Edits to a nanobody directed at an inhibitor I9 domain

Target, an inhibitor I9 domain-containing protein from Dacrymycetaceae: MSSQKFLVLVDKSATQAQMDQTASDIESKGGKIVDTWTSALKGFSVEISPEDLKGLQSLQGSNNFISTIEPDGEVRIN

Starting binder, a 126-residue nanobody: QVQLVESGGGLVQAGGSLRLSCAVSGRIRISAIIGWFRQAPGKEREFVATIVRIIDFTLYADSVKGRFTISRDTAKNMVFLQMNSLKIEDTALYYCAVLNNPNFDKLMEAEMYDYWGQGTQVTVSS

This is the structural model for those sequences.
């Protein structure tokens, strides 16, 4: 099984405590935080296995500070 | 594997306007960041503006804020830089660039960008 990368964006109004809680939520769902951004945008780059993906996506319902969870793959533009 | 083609540069009088275009093709990350940089003769490449491809986020250098507007047409995979109220100090070679491995804390750093166009010259005369 190979892990996939996801972009987890957090509302800019989130405090550092809310960022920390969001990181814990991500990790509790099996996500591995690869990067954290706290300036121009707030959010995380997350690696996660396909088995855990639904758990990660459920955070948008349970964590009000998450604005977007997007897959971060490649596309061909012609 | 990403190609960028800038167009729309030219000669314009101070106070005038130009619209630059950047056509993007190739294999790109969904989260890619697209930016405009410029380089005047004898100076280092400086950040102008950036847009994140998949969300509604833009950032501008202080020197252009309120005068320049970056935008995108995702259907045509184009990014635009509308430049209004041009000044002589805006004269430069303007580059479009892609940051394909997103780092949102370092959007303004030219060395972070993976792919670059050839540039389009903007010359502002008095």

The site spans the target's strands and adjoining loops. Binder CDR1 runs along target residues 72–77, making backbone hydrogen bonds, while CDR2 and CDR3 cover a largely hydrophobic patch around target L7, L9, W37 and L41. Numbering is sequential along each chain, with no antibody scheme, and residues belong to the binder unless marked as the target's.

Nothing here is measured: all structures and effects on binding are model predictions. Each round edits the parent, the best design so far, and is compared with it.

1. D105L replaces a CDR3 aspartate that lies against target W37 and hydrogen-bonds to target S39 and the T38–S39 backbone. Predicted affinity decreases, and the parent stays. The variant cannot be placed reliably on the target. Leucine has no side-chain acceptor, so losing those hydrogen bonds is the likely cost.

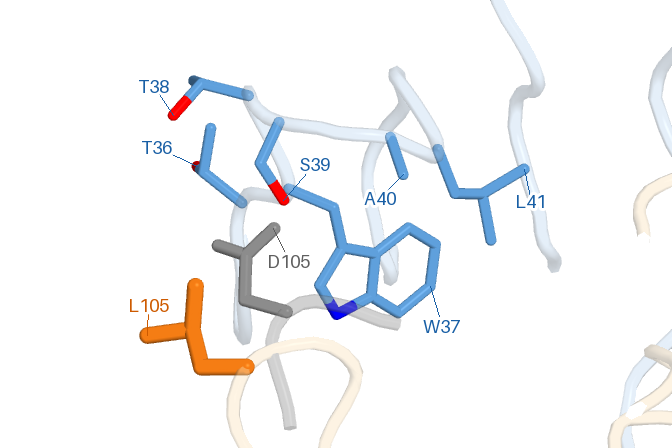
D105L beside target W37, T38 and S39, with the old side chain gray, the new one orange and target residues blue. In every panel, a dashed line is a polar contact in that particular model; the description keeps to bonds found in a majority of the models.

2. G26F+R29Y alters CDR1, where G26 pairs with the backbone of target I77 and R29 forms a salt bridge with target D72, close to the like-charged target K5. Predicted binding worsens sharply, and both edits are dropped. The binding geometry is uncertain. Bulk at 26 and the removal of a positive charge at 29 could each contribute.

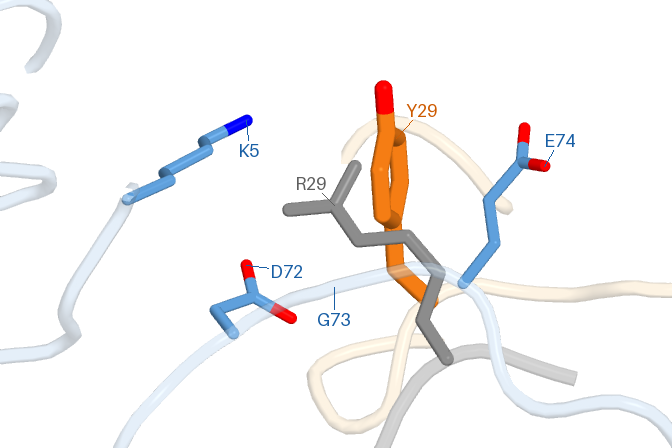
R29Y with target K5, D72 and E74.

3. I54L+F104L changes a CDR2 residue touching target E70 and a CDR3 ring resting on target L7, W37 and L41. The pair is predicted to be about neutral for binding, and the parent stays. L104 keeps target W37 and L41 but loses L7, which L54 now reaches alongside E70. One leucine may compensate for the other.

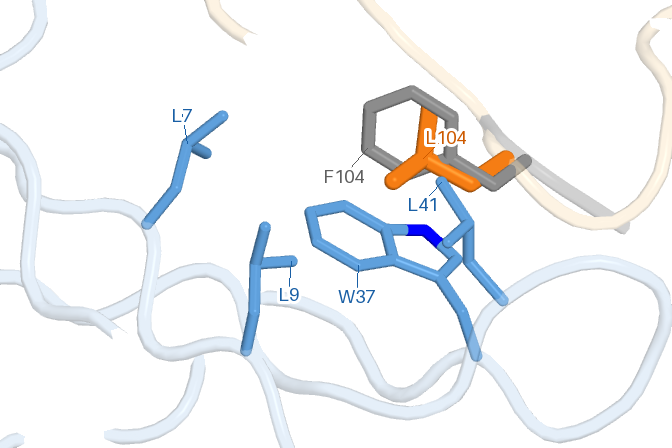
F104L among target L7, W37 and L41.

4. R27L+N103Y replaces a CDR1 arginine salt-bridged to target E74 and a CDR3 asparagine that grazes target W37. Predicted affinity increases greatly, and this variant becomes the parent. L27 lies against target E74 and R76, while Y103 only brushes target D35 and W37. I54 and P102 gain contact with target L7, and R29 settles against target D72. The loops may seat better, but neither edit can be credited alone.

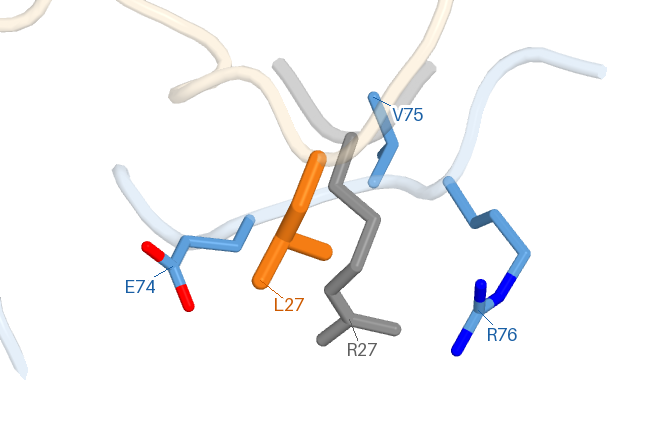
R27L beside target E74 and R76.

5. I30S changes a CDR1 residue that rests against target G73 and shares a backbone hydrogen bond with it. Modelled binding improves, and S30 is carried forward. Serine keeps that bond and adds others to target D72 and the backbone of target P71 and G73. A small hydroxyl side chain seems to suit this polar turn, outweighing lost packing of R29 on target D72 and I55 on target L41.

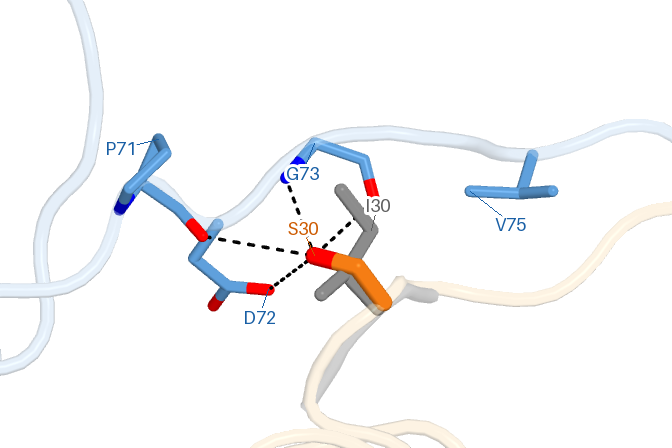
I30S at target P71, D72 and G73.

6. L107F enlarges a CDR3 residue in marginal contact with target A40. The edit is predicted to be detrimental to binding and is dropped. F107 sits more fully against target A40, and I55 regains target L41, so the contacts do not explain the decline.

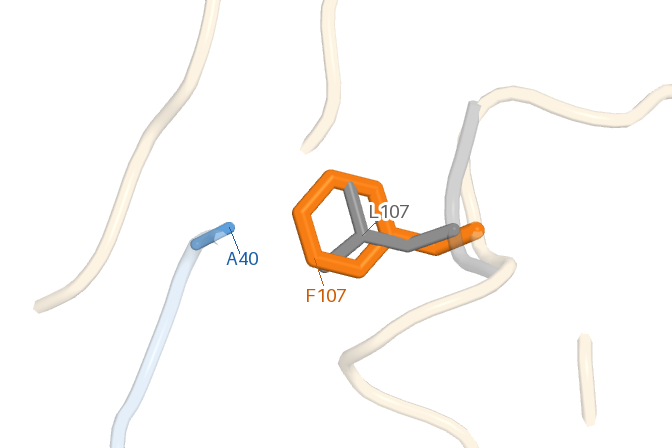
L107F next to target A40.

7. R29H+D105P replaces the arginine paired with target D72 and the aspartate bonded to the target T38–S39 backbone. Predicted affinity falls steeply, and the parent stays. No dependable arrangement of the complex emerges. Histidine is shorter and mostly uncharged, and proline cannot supply the aspartate's bonds, so both polar anchors are probably compromised.

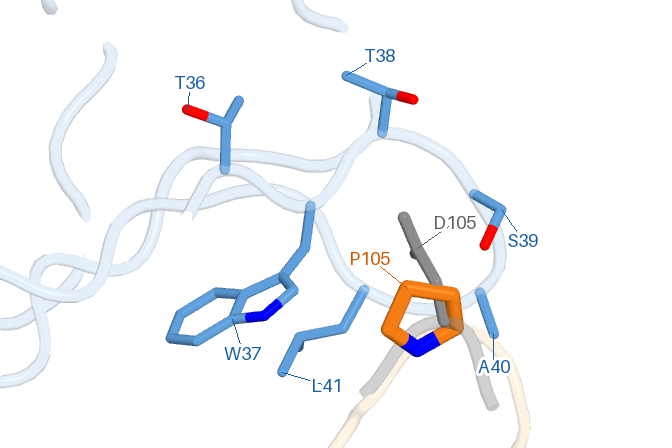
D105P beside target W37, T38 and S39.

8. Y103W alters the tyrosine that brushes target D35 and W37. Predicted binding holds, and Y103 is retained. Tryptophan touches the same residues just as lightly, while S30 loses its bond to target P71. This peripheral position appears to accept either ring.

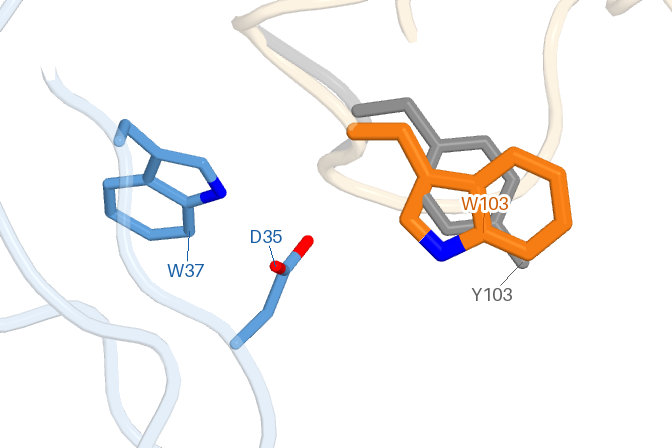
Y103W near target D35 and W37.

9. S30L+F104L replaces the serine bonded to target P71, D72 and G73 and the ring on target L7, W37 and L41. The pair is predicted to be strongly detrimental and is dropped. L30 contacts target D72, G73 and V75 but keeps only its backbone bond, and both L104 and P102 lose target L7. Rounds 3 and 5 point toward the missing hydroxyl, although F104L may cost more without L54.

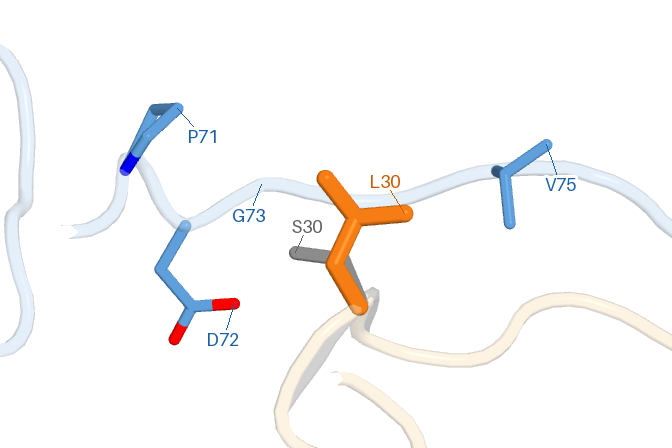
S30L at target P71, D72, G73 and V75.

10. S31Y enlarges a CDR1 serine that touches target L7 and hydrogen-bonds to target D72 through both backbone and side chain. Predicted affinity decreases greatly, and the parent stays. Y31 still reaches both residues, but its backbone bond disappears, as do the S30 bond to target D72 and the P102 contact with target L7. The ring probably crowds the junction of CDR1 and CDR3.

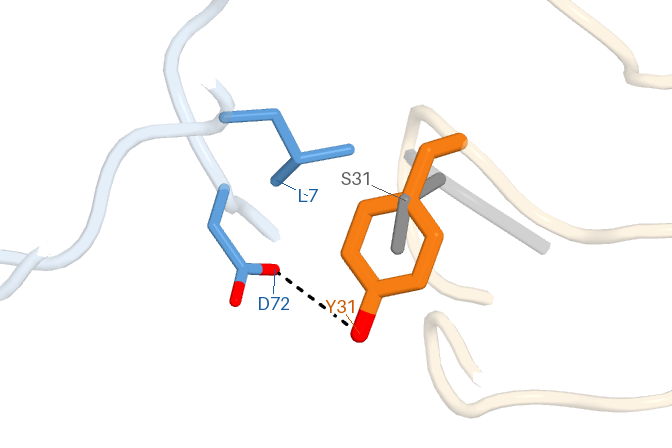
S31Y with target L7 and D72.

11. P102S+D105Y changes two CDR3 residues: P102 rests on target L7 and W37 and bonds to W37 through its backbone, while D105 holds target T38 and S39. Computed binding worsens greatly, and neither edit is kept. S102 only skims target D35, W37 and S45, Y105 retains only target W37, and S31 loses target L7. Gains at R29 and I55 apparently cannot offset the loosened CDR3.

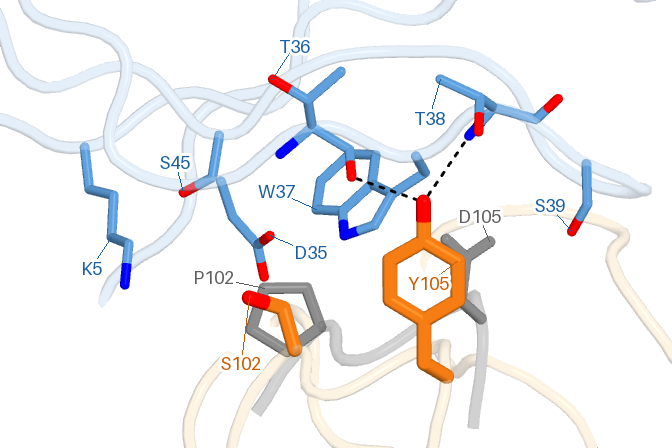
P102S+D105Y with target D35, W37, T38, S39 and S45.

12. L27I changes the branching of the side chain lying against target E74 and R76. The edit is predicted to be roughly neutral, and the parent stays. Isoleucine makes the same contacts, suggesting that exact shape matters little here.

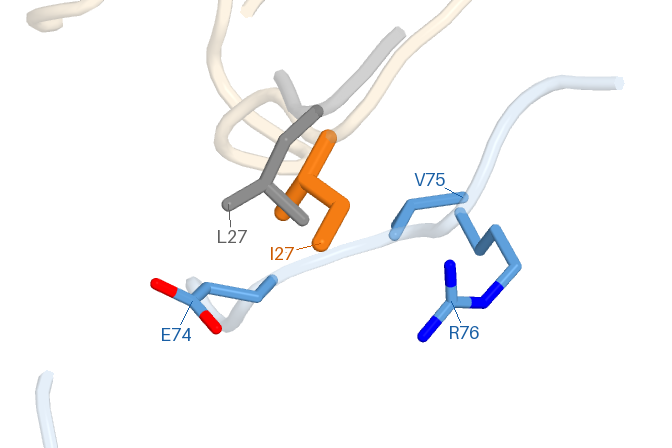
L27I beside target E74 and R76.

13. G26Y adds a ring to the glycine paired with the target I77 backbone. Predicted affinity decreases, and G26 is retained. The hydrogen bond is lost and Y26 merely grazes target V75 and I77, although L27 gains contact with target V75. Glycine may permit a backbone geometry that aromatic residues disfavor, consistent with round 2.

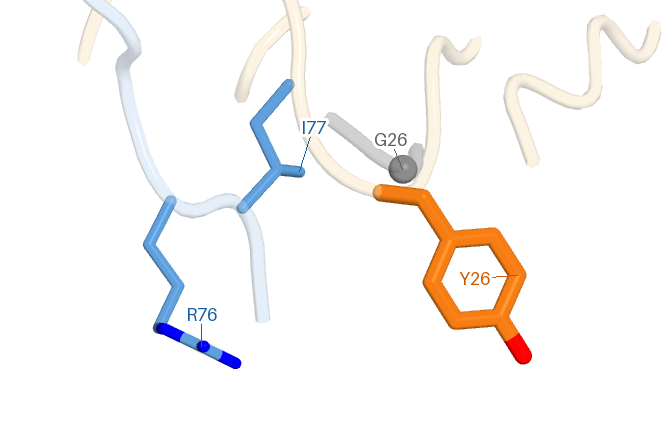
G26Y near target R76 and I77.

14. Y103T+F104Y alters the ring bordering target D35 and W37 and its neighbor on target L7, W37 and L41. Predicted binding worsens markedly, and both edits are dropped. T103 hydrogen-bonds to target D35, Y104 keeps the phenylalanine's contacts, and R29 engages target D72 further, but P102 loses its hold on target L7 and W37. Removing the ring at 103 or adding a hydroxyl in the hydrophobic patch may shift CDR3.

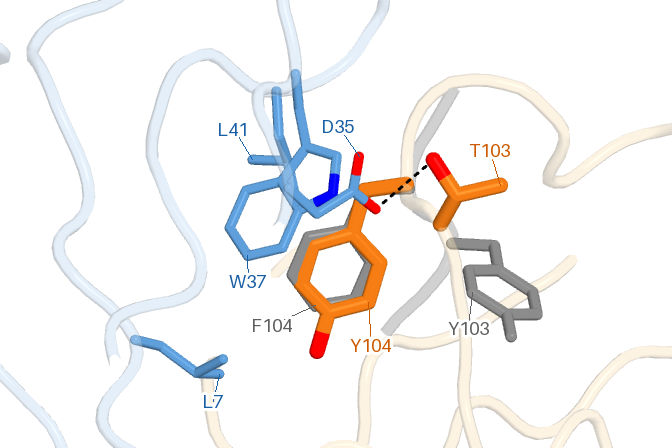
Y103T+F104Y with target L7, D35, W37 and L41.

15. S31R+D105I replaces the serine bonded to target D72 and the aspartate bonded to target T38 and S39. The pair is predicted to be highly detrimental, and the parent stays. The model gives no trustworthy placement. Crowding at 31 and lost hydrogen bonds at 105 would both fit earlier rounds.

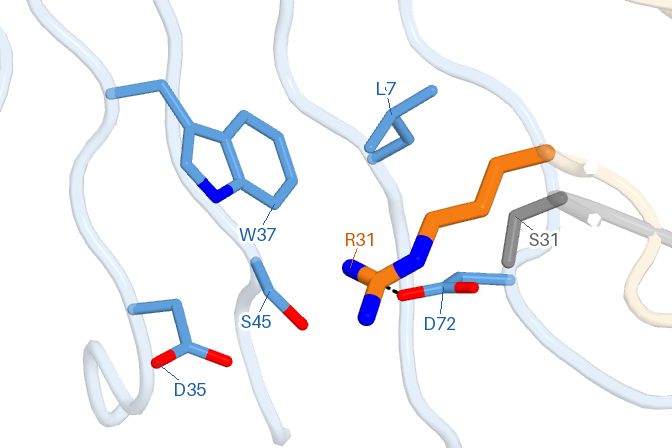
S31R with target L7, W37 and D72.

16. R29E reverses the charge of the residue that pairs with target D72 near target K5. Predicted affinity decreases, and R29 is retained. E29 lies close to the acidic target D72 and E74, so repulsion probably replaces the salt bridge. Renewed contact between I55 and target L41 does not make up for it.

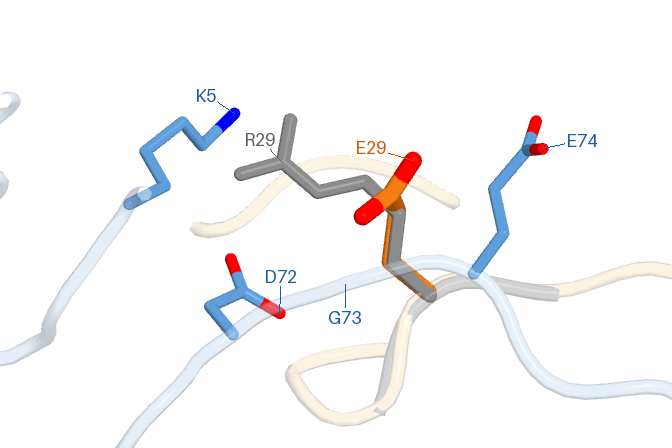
R29E among target K5, D72 and E74.

17. L27R+N101G restores arginine at the position lying against target E74 and R76 and trims a CDR3 residue with no stable target contact. Predicted binding improves, and this variant becomes the parent. R27 keeps the leucine's contacts and adds a salt bridge to target E74, despite the nearby positive R76. I55 regains target L41, while S30 loses its bond to target D72. G101 makes no lasting contact but may ease the loop's conformation, so either edit could be responsible.

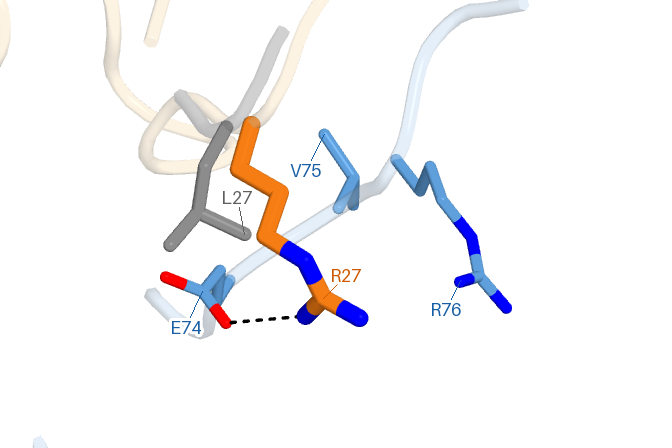
L27R beside target E74 and R76.

18. I28L+N100T changes a CDR1 residue that pairs with the target V75 backbone and touches target I77, together with a CDR3 residue lacking steady contact. The pair is predicted to be detrimental and is dropped. L28 keeps the same contacts and T100 gains none, while S31 loses packing against target D72. These small differences do not clearly explain the result.

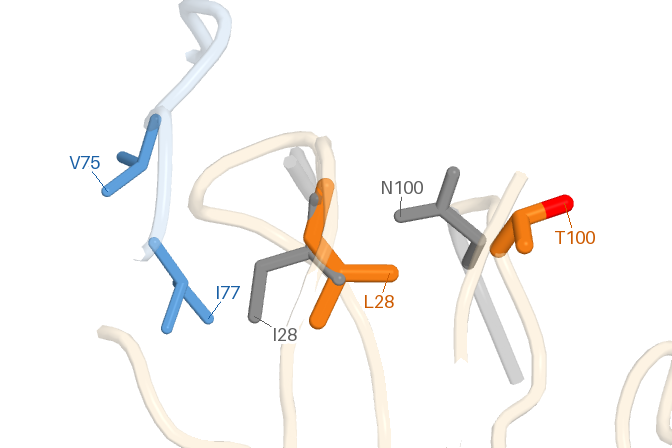
I28L+N100T with target V75 and I77.

19. R29L+D105H replaces the salt-bridge partner of target D72 and the aspartate holding the target T38–S39 backbone. Predicted affinity decreases greatly, and the parent stays. L29 touches only target G73, H105 only target W37, and S31 loses target L7. S30 regains its bond to target D72, but the loss of both polar anchors probably dominates.

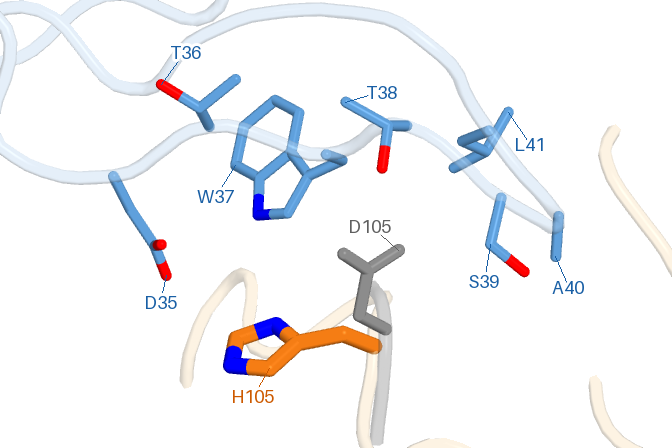
D105H beside target W37, T38 and S39.

The best design comes from round 17 and carries I30S+N101G+N103Y relative to the start. Its interface is modelled with confidence, and its predicted binding is far better than the starting binder's.

Final binder: QVQLVESGGGLVQAGGSLRLSCAVSGRIRSSAIIGWFRQAPGKEREFVATIVRIIDFTLYADSVKGRFTISRDTAKNMVFLQMNSLKIEDTALYYCAVLNGPYFDKLMEAEMYDYWGQGTQVTVSS

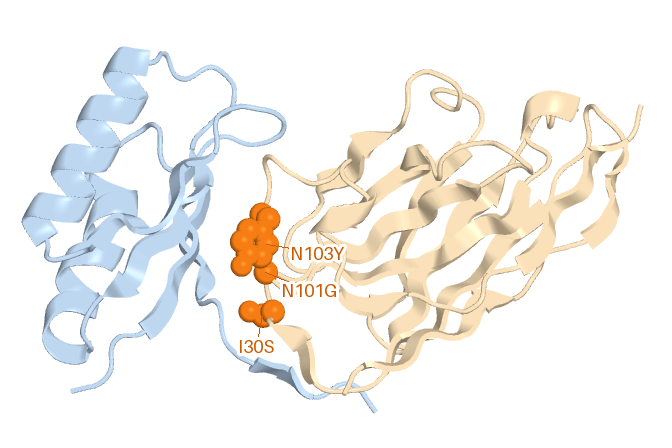
The final complex, with the target pale blue, the binder pale orange and side chains that differ from the start as orange spheres.

Against this target, the predictions favor a CDR1 that pairs through the backbones of residues 26, 28 and 30 with target I77, V75 and G73. They favor glycine at 26, isoleucine at 28, a positive R29 facing target D72, and small hydroxyl side chains at 30 and 31. Position 27 accepts arginine or an aliphatic residue.

On the hydrophobic patch, the favored arrangement places P102 and F104 against target L7 and W37, with F104, I55 and F57 covering target L41. D105 supplies hydrogen bonds to the target T38–S39 loop, and every variant lacking it is predicted to bind less well. Tyrosine or tryptophan suits 103, although the benefit of Y103, like that of G101, is never isolated. The predictions argue against aromatic bulk at 26, 31 and 107, negative charge at 29, and exchanging the polar anchors for nonpolar contact.